Interviewer: How does a binder grip a helical surface where greasy side chains lie among charged and polar groups that are costly to take out of water?

Designer: That is the problem posed by the core-binding domain of the Escherichia coli prophage integrase IntA. Every structure and binding change we discuss is computed, not measured.

Interviewer: The target is: NTFLLVAERWWNVKKTSVTEDYADDIWRSLERDIFPAIGDISITEIKAHTLVKAVQPVQARGALETVRRLCQRINEVMIYAQ

Our first reference, a 63-residue minibinder, is: MNEGKKLTKKQIENIEEVLSEVKKKYDIVKSKIKSGTVTKQDVERLETALWLAKSMLNYILSQ

A model of the two together, with the target as the first chain:
Amino acid sequence: NTFLLVAERWWNVKKTSVTEDYADDIWRSLERDIFPAIGDISITEIKAHTLVKAVQPVQARGALETVRRLCQRINEVMIYAQ
Amino acid sequence: MNEGKKLTKKQIENIEEVLSEVKKKYDIVKSKIKSGTVTKQDVERLETALWLAKSMLNYILSQ
Repeated sequence: NTFLLVAERWWNVKKTSVTEDYADDIWRSLERDIFPAIGDISITEIKAHTLVKAVQPVQARGALETVRRLCQRINEVMIYAQ
Repeated sequence: MNEGKKLTKKQIENIEEVLSEVKKKYDIVKSKIKSGTVTKQDVERLETALWLAKSMLNYILSQ
């Protein structure tokens, strides 16, 4: 199970509890900033450095609130994974 | 959690890797405090590392 597959399953559950627009915003943020870096990595092979590296470009462009939201979503996906 | 249940070798290795990533940011912040050059961005990078570390520890312990 890749991060992308787990995130997709999580998102399908998440979208039943929020507005459609909010759910779409979540998915787009993951597509933009997270999936290119880690989407194809097996969830069991993700390490702390993997996640730090994935958010570095967002940090580098100064988008601190985006970093915080992405970290929250990564956490939710990892919790959903087990 | 039950006492007597030990962490696996894989869990321990993953925990060590989590600690290593936090230490990198900790060392930067500590050094820059000492030299008077610390920035808000330095602390925010440490904050991010801590959030990701918490997520990874939760995942490791759920395995």

Designer: Mutations are always the binder's, and the partners they touch are the target's. A candidate's mutations carry forward only if it becomes the reference.

Interviewer: Take T48Y, N58S and S62R, on helix 2. Thr48 meets target Val67, Asn58 grazes Asn75, and Ser62 touches Gln82. Does this candidate outperform the reference?

Designer: No, it is predicted to underperform badly. No reliable bound arrangement emerges. Tyrosine may crowd the surface around Val67, but its effect isn't isolated.

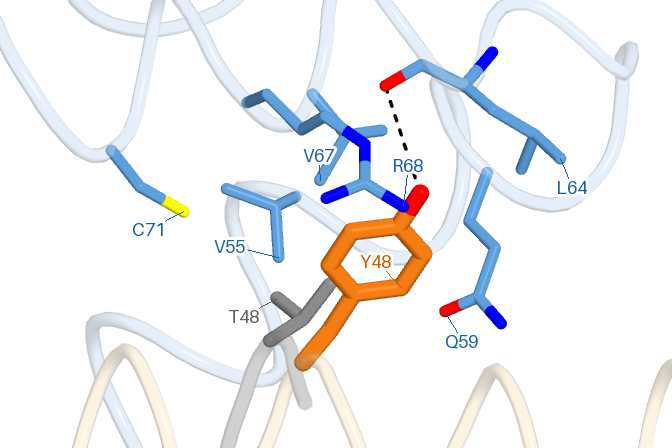
T48Y near target Val67 and Leu64, with the old side chain gray, the new one orange and target residues blue. Only one of the repeated predictions is pictured each time, with dashes for its possible hydrogen bonds; the text follows the consensus of the predictions, so the two can differ.

Interviewer: Would V18W, R45A and T48Q outcompete the reference? Val18 rests on target Ala48, Arg45 skims Gln59, and Thr48 meets Val67.

Designer: No, it would be expected to lose heavily. Its placement is uncertain; perhaps tryptophan cannot fit where valine sits.

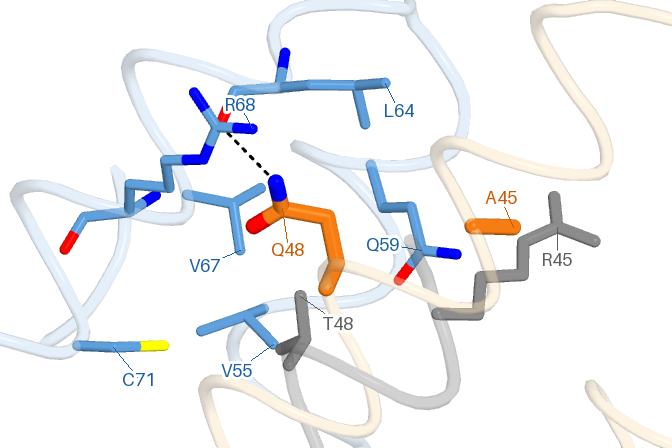
T48Q and R45A near target Gln59 and Val67.

Interviewer: What's the likely effect of K25Q, S55I and M56K? Lys25 grazes target Val52, Ser55 hydrogen-bonds to Asn75, and Met56 nestles against Ile46, Lys47, Ala48 and Leu51.

Designer: A large predicted loss, with no trustworthy complex. One suspect is the new Lys56, which brings positive charge to a greasy patch beside target Lys47.

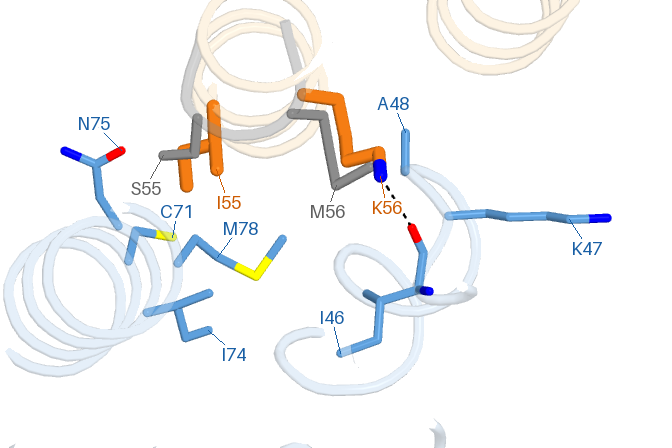
M56K and S55I near target Lys47 and Asn75.

Interviewer: Consider R45Y, E47D and M56W. Arg45 skims target Gln59, Glu47 forms a salt bridge with Arg68, and Met56 occupies that patch. Is this an improvement?

Designer: No, predicted binding is far worse. Without a dependable structure, I can only suggest that rigid tryptophan fits less readily than flexible methionine.

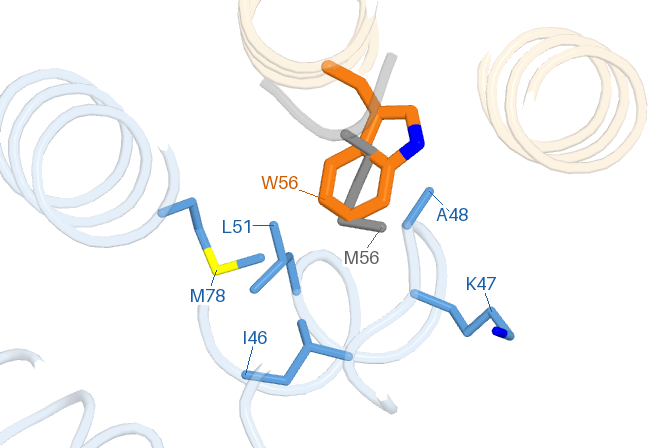
M56W near target Ile46, Ala48 and Leu51.

Interviewer: Would S55I alone, replacing the serine that hydrogen-bonds to target Asn75, outcompete the reference?

Designer: Yes, by a wide predicted margin, and it becomes the reference. Ile55 lies against target Ile74, Asn75 and Met78. Covering that mostly nonpolar surface probably outweighs the lost hydrogen bond. The earlier loss involving S55I therefore points to its companions.

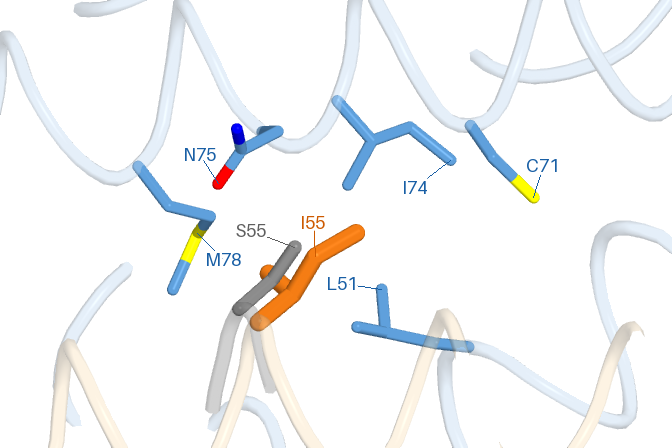
S55I near target Ile74, Asn75 and Met78.

Interviewer: What should Q11E, W51M and S62L do? Gln11 has no lasting partner, Trp51 covers target Arg68 and Cys71, and Ser62 touches Gln82.

Designer: Expect a loss in binding. Methionine and leucine keep those partners and Glu11 stays free, but binder helix 1 loses contacts with target Ala48. That shift, or losing the broad ring, might be responsible.

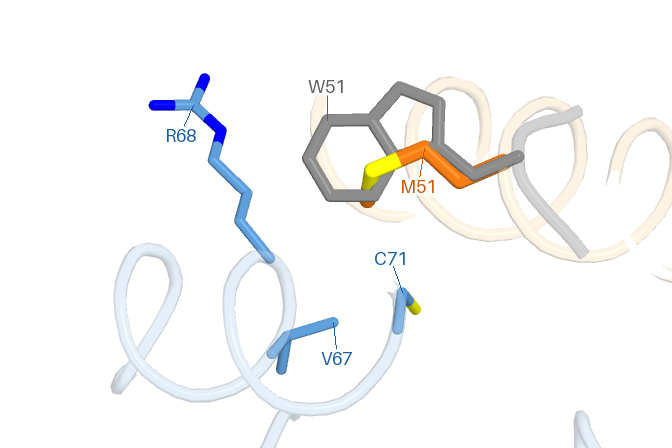
W51M near target Arg68 and Cys71.

Interviewer: Do L19K, K25H and I55N beat the reference? Leu19 makes no regular contact, Lys25 grazes target Val52, and Ile55 covers Ile74, Asn75 and Met78.

Designer: No, the prediction falls far short. Positions 19 and 25 engage no more than before, while Asn55 retains only target Asn75. Giving up the nonpolar contacts plausibly contributes.

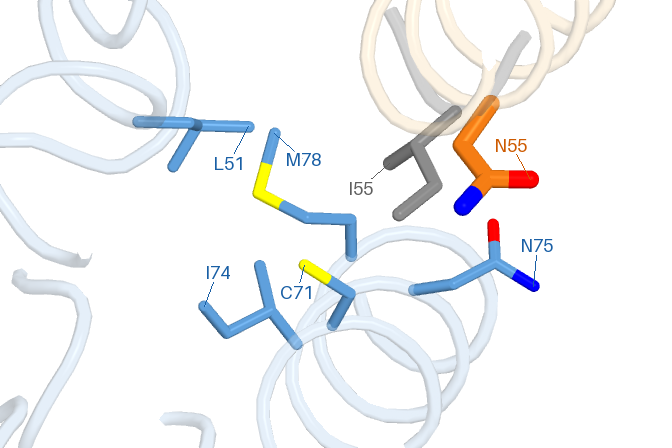
I55N near target Ile74, Asn75 and Met78.

Interviewer: Would N14F, V18Y and W51S win out? Asn14 hydrogen-bonds to target Lys47, Val18 touches Ala48, and Trp51 covers Arg68 and Cys71.

Designer: No, a heavy loss is predicted. The binder finds no convincing position, possibly because two new rings crowd helix 1 against the target.

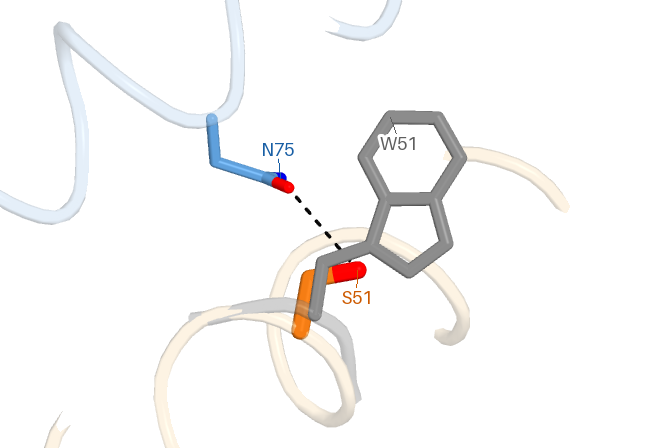
W51S near target Asn75, with the old binder laid onto the new pose.

Interviewer: What about E21Y, R45N and L52Y? Glu21 meets target Ala48, His49 and Val52; Arg45 skims Gln59 and Ala60; Leu52 sits among Leu51, Val52 and Cys71.

Designer: Modelled binding drops sharply, and the geometry is unresolved. Binder Leu52 is central, so its niche may be too tight for tyrosine.

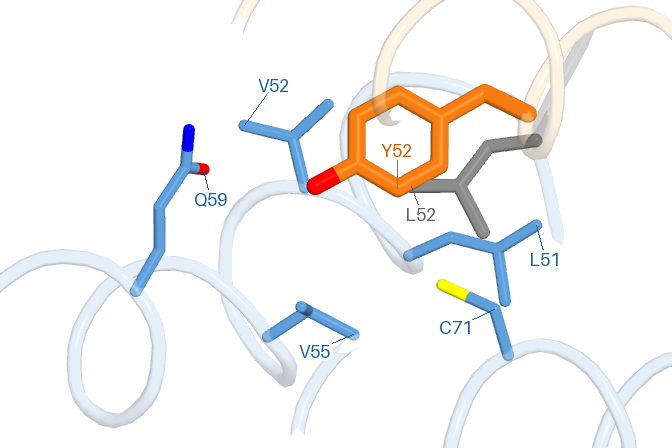
L52Y near target Leu51, Val52 and Cys71.

Interviewer: Now L52Y, in that same niche, joins N14Y and E17Y. Asn14 hydrogen-bonds to target Lys47, and Glu17 to the Ala48 and His49 backbone and the His49 side chain. Does this outperform the reference?

Designer: No, it is computed to do far worse, again without a credible complex. Tyrosine at 52 remains suspect, but so does removing the carboxylate at 17.

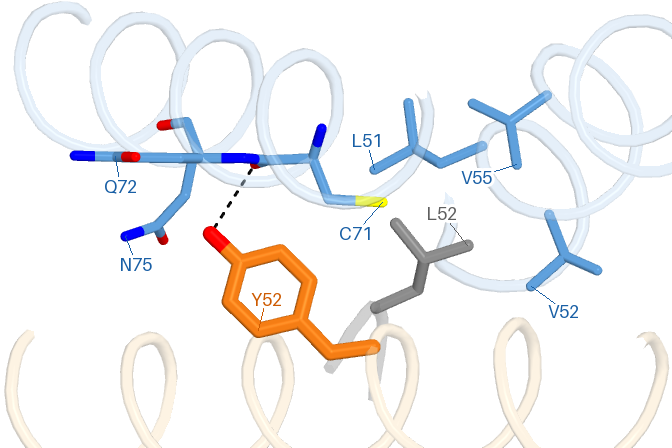
L52Y near target Leu51, Cys71 and Asn75.

Interviewer: Would N14D, W51D and I55S outcompete the reference? Asn14 bonds to target Lys47, Trp51 covers Arg68 and Cys71, and Ile55 meets Ile74, Asn75 and Met78.

Designer: Plausibly not; the predictions look evenly matched. Asp14 makes a salt bridge with target Lys47, Asp51 hardly reaches Cys71, and Ser55 hydrogen-bonds to Asn75. These polar gains may offset the lost packing, so neither Trp51 nor Ile55 looks indispensable to the binder.

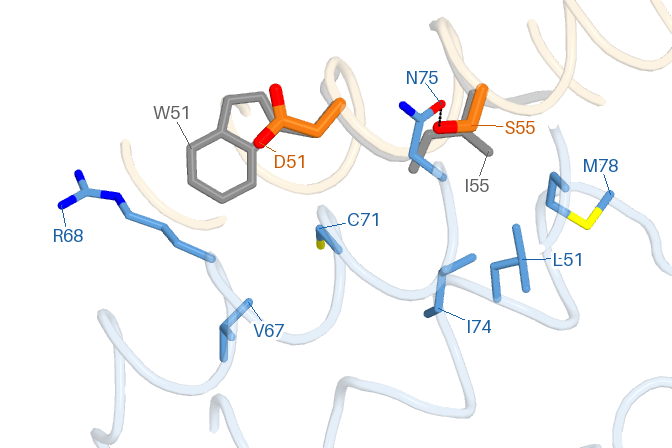
I55S and W51D near target Arg68, Cys71 and Asn75.

Interviewer: What's the likely effect of E17T, L52I and I55H? Glu17 holds target Ala48 and His49, Leu52 meets Leu51, Val52 and Cys71, and Ile55 covers the Ile74 patch.

Designer: A predicted loss. Ile52 keeps its partners and adds target Ala48, but Thr17 drops the hydrogen bonds, and His55 trades Ile74 and Met78 for Cys71 and Gln72. Either of those last two changes could be costly.

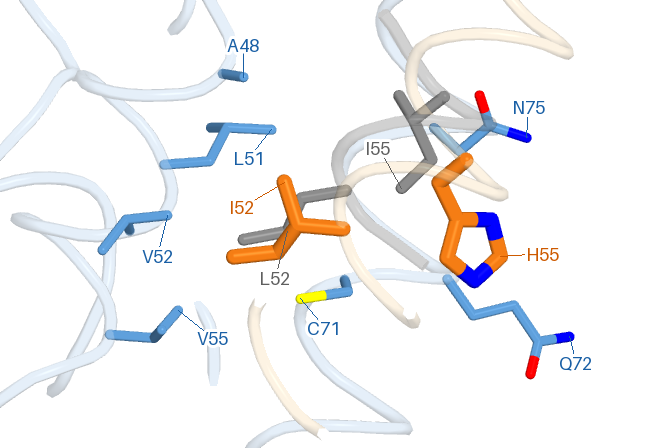
L52I and I55H near target Leu51, Cys71 and Gln72.

Interviewer: Do E17D, V18A and S62A outperform the reference? Glu17 bonds to target Ala48 and His49, Val18 touches Ala48, and Ser62 meets Gln82.

Designer: Yes, slightly, in the prediction, making this the reference. Asp17 preserves the hydrogen bonds, Ala18 just brushes target Ala48, and Ala62 keeps Gln82. Binder Lys10 and Asn58 gain hydrogen bonds to the Thr44 backbone and Asn75 respectively, though Ile55 and Met56 shed some contacts. Smaller side chains may let the helices settle differently.

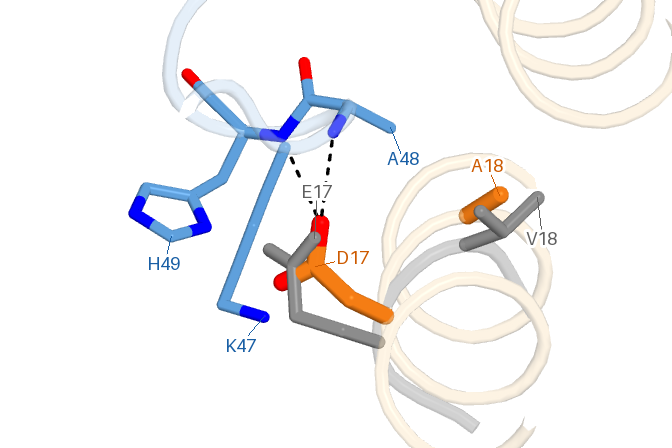
E17D and V18A near target Lys47, Ala48 and His49.

Interviewer: Would R45K, W51S and M56P outcompete it? Arg45 skims target Gln59, Trp51 spans Val67, Arg68 and Cys71, and Met56 touches Lys47 and Ala48.

Designer: No, it is expected to lose. Lys45 stays marginal, Ser51 keeps only target Cys71, and Pro56 only Ala48. Proline, lacking a backbone hydrogen-bond donor, may also strain helix 2.

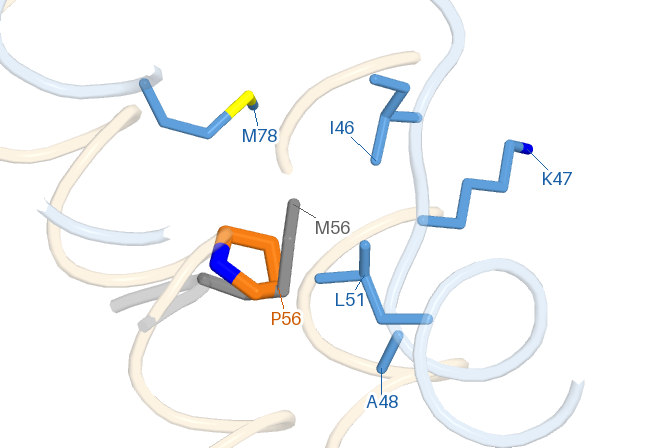
M56P near target Lys47 and Ala48.

Interviewer: What follows from I55L, N58S and A62V? Ile55 now touches target Cys71, Ile74 and Asn75, Asn58 bonds to Asn75, and Ala62 meets Gln82.

Designer: Weaker predicted binding. Leu55 reaches target Leu51, Ile74 and Asn75, and Val62 keeps Gln82, but Ser58 merely brushes Ile79. The missing hydrogen bond or leucine's different branching may matter.

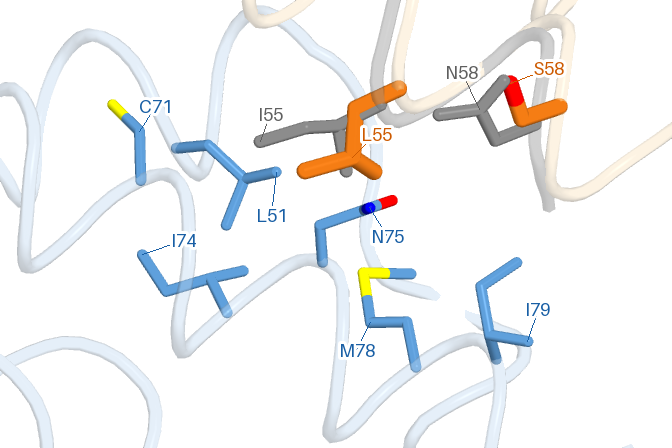
I55L and N58S near target Ile74, Asn75 and Ile79.

Interviewer: Is the candidate with N14Y, I55Q and Y59W stronger? Asn14 bonds to target Lys47, Ile55 covers Cys71, Ile74 and Asn75, and Tyr59 lies against Met78 and Gln82.

Designer: No, it is modelled as far weaker. Tyr14 only leans on target Lys47, while Gln55 and Trp59 both hydrogen-bond to Asn75. Those bonds apparently cannot repay the contacts lost at 14, 55 and elsewhere.

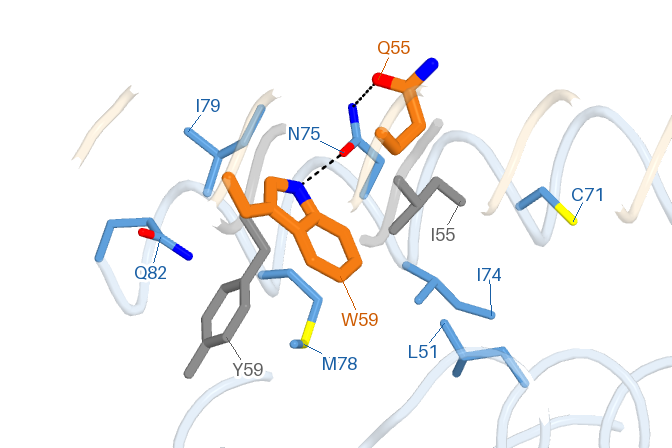
Y59W and I55Q near target Asn75, Met78 and Gln82.

Interviewer: Would D17R, Q41H and A62L beat the reference? Asp17 bonds to target Ala48 and His49 beside Lys47, Gln41 grazes Gln59, and Ala62 touches Gln82.

Designer: No, it is predicted to trail far behind, with no reliable placement. Arginine cannot accept hydrogen bonds as aspartate does, and target Lys47 may repel it.

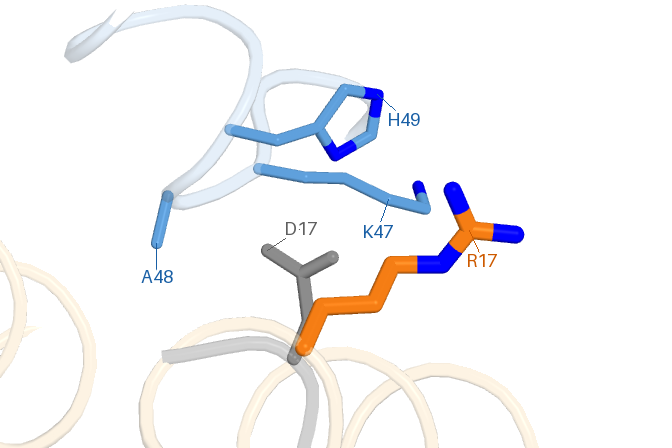
D17R near target Lys47, Ala48 and His49.

Interviewer: What's the likely effect of N14D, L19K and E47I? Asn14 hydrogen-bonds to target Lys47, Leu19 has no regular partner, and Glu47 pairs with Arg68.

Designer: A predicted gain, so this becomes the reference. Asp14 forms a salt bridge with target Lys47, Lys19 stays unengaged, and Ile47 gives up Arg68 and scarcely reaches Leu64. The new charge pair is an appealing explanation, also seen in the evenly matched candidate, but nothing isolates it.

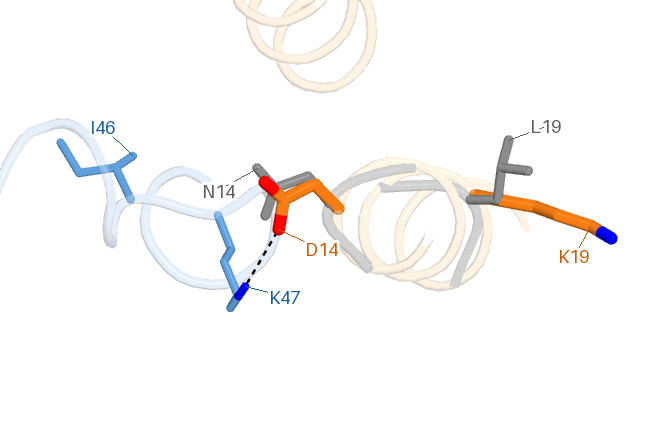
N14D and L19K near target Ile46 and Lys47.

Interviewer: Do K6E, I47E and L50I outperform that? Lys6, in a loop, and Leu50 have no lasting partners, while Ile47 grazes target Leu64.

Designer: No, the candidate is predicted to underperform. Glu47 recovers its bridge to target Arg68, and the other two remain unengaged. Binder Trp51 loses Leu64 and Val67, however, and Ile55 loses Leu51. That packing may be worth more than the bridge, though the contacts don't reveal which mutation disturbs it.

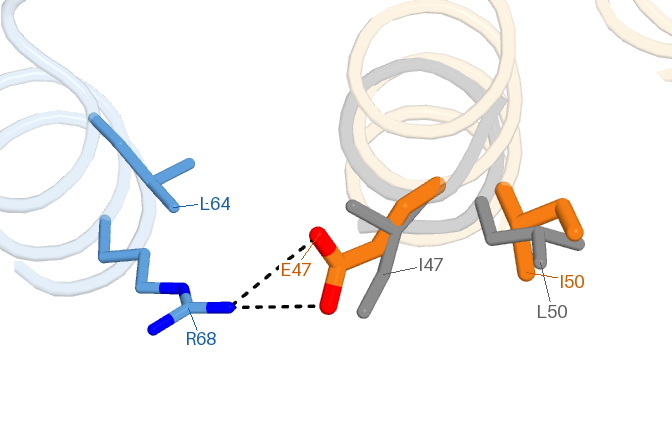
I47E and L50I near target Leu64 and Arg68.

Interviewer: Which design is best overall?

Designer: The one carrying N14D, E17D, V18A, L19K, E47I, S55I and S62A. It has a confidently modelled interface and is predicted to bind far better than the start. Its sequence is: MNEGKKLTKKQIEDIEDAKSEVKKKYDIVKSKIKSGTVTKQDVERLITALWLAKIMLNYILAQ

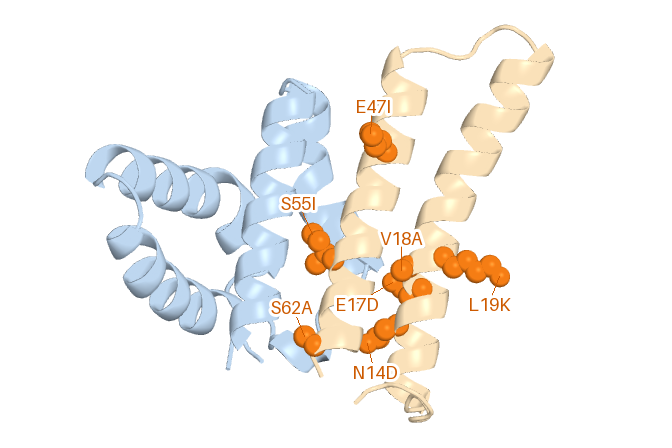
The final complex, with the target pale blue, the binder pale orange and side chains that differ from the start as orange spheres.

Interviewer: So what does this target want from a binder?

Designer: The predictions favor an acidic helix 1 beside a largely nonpolar face on helix 2. Binder Asp14 pairs with target Lys47, and a carboxylate at 17 holds the backbone of Ala48 and His49.

On helix 2, isoleucine at 55, facing target Ile74 and Cys71, has the only individually isolated benefit. The favored binder also keeps Leu52 and Met56 against the nonpolar center, compact Thr48 on target Val67, Asn58 bonded to Asn75, and Tyr59 against Met78. Binder Trp51 gives broad coverage, though its loss can apparently be offset. Alanine suffices at 18 and 62, and the salt bridge to target Arg68 looks optional.

The predictions discourage aromatic rings at binder positions 14, 18 and 52, positive charge at 17, larger polar residues at 55, and lysine, tryptophan or proline at 56. Those warnings come from combined mutations, so each remains an inference.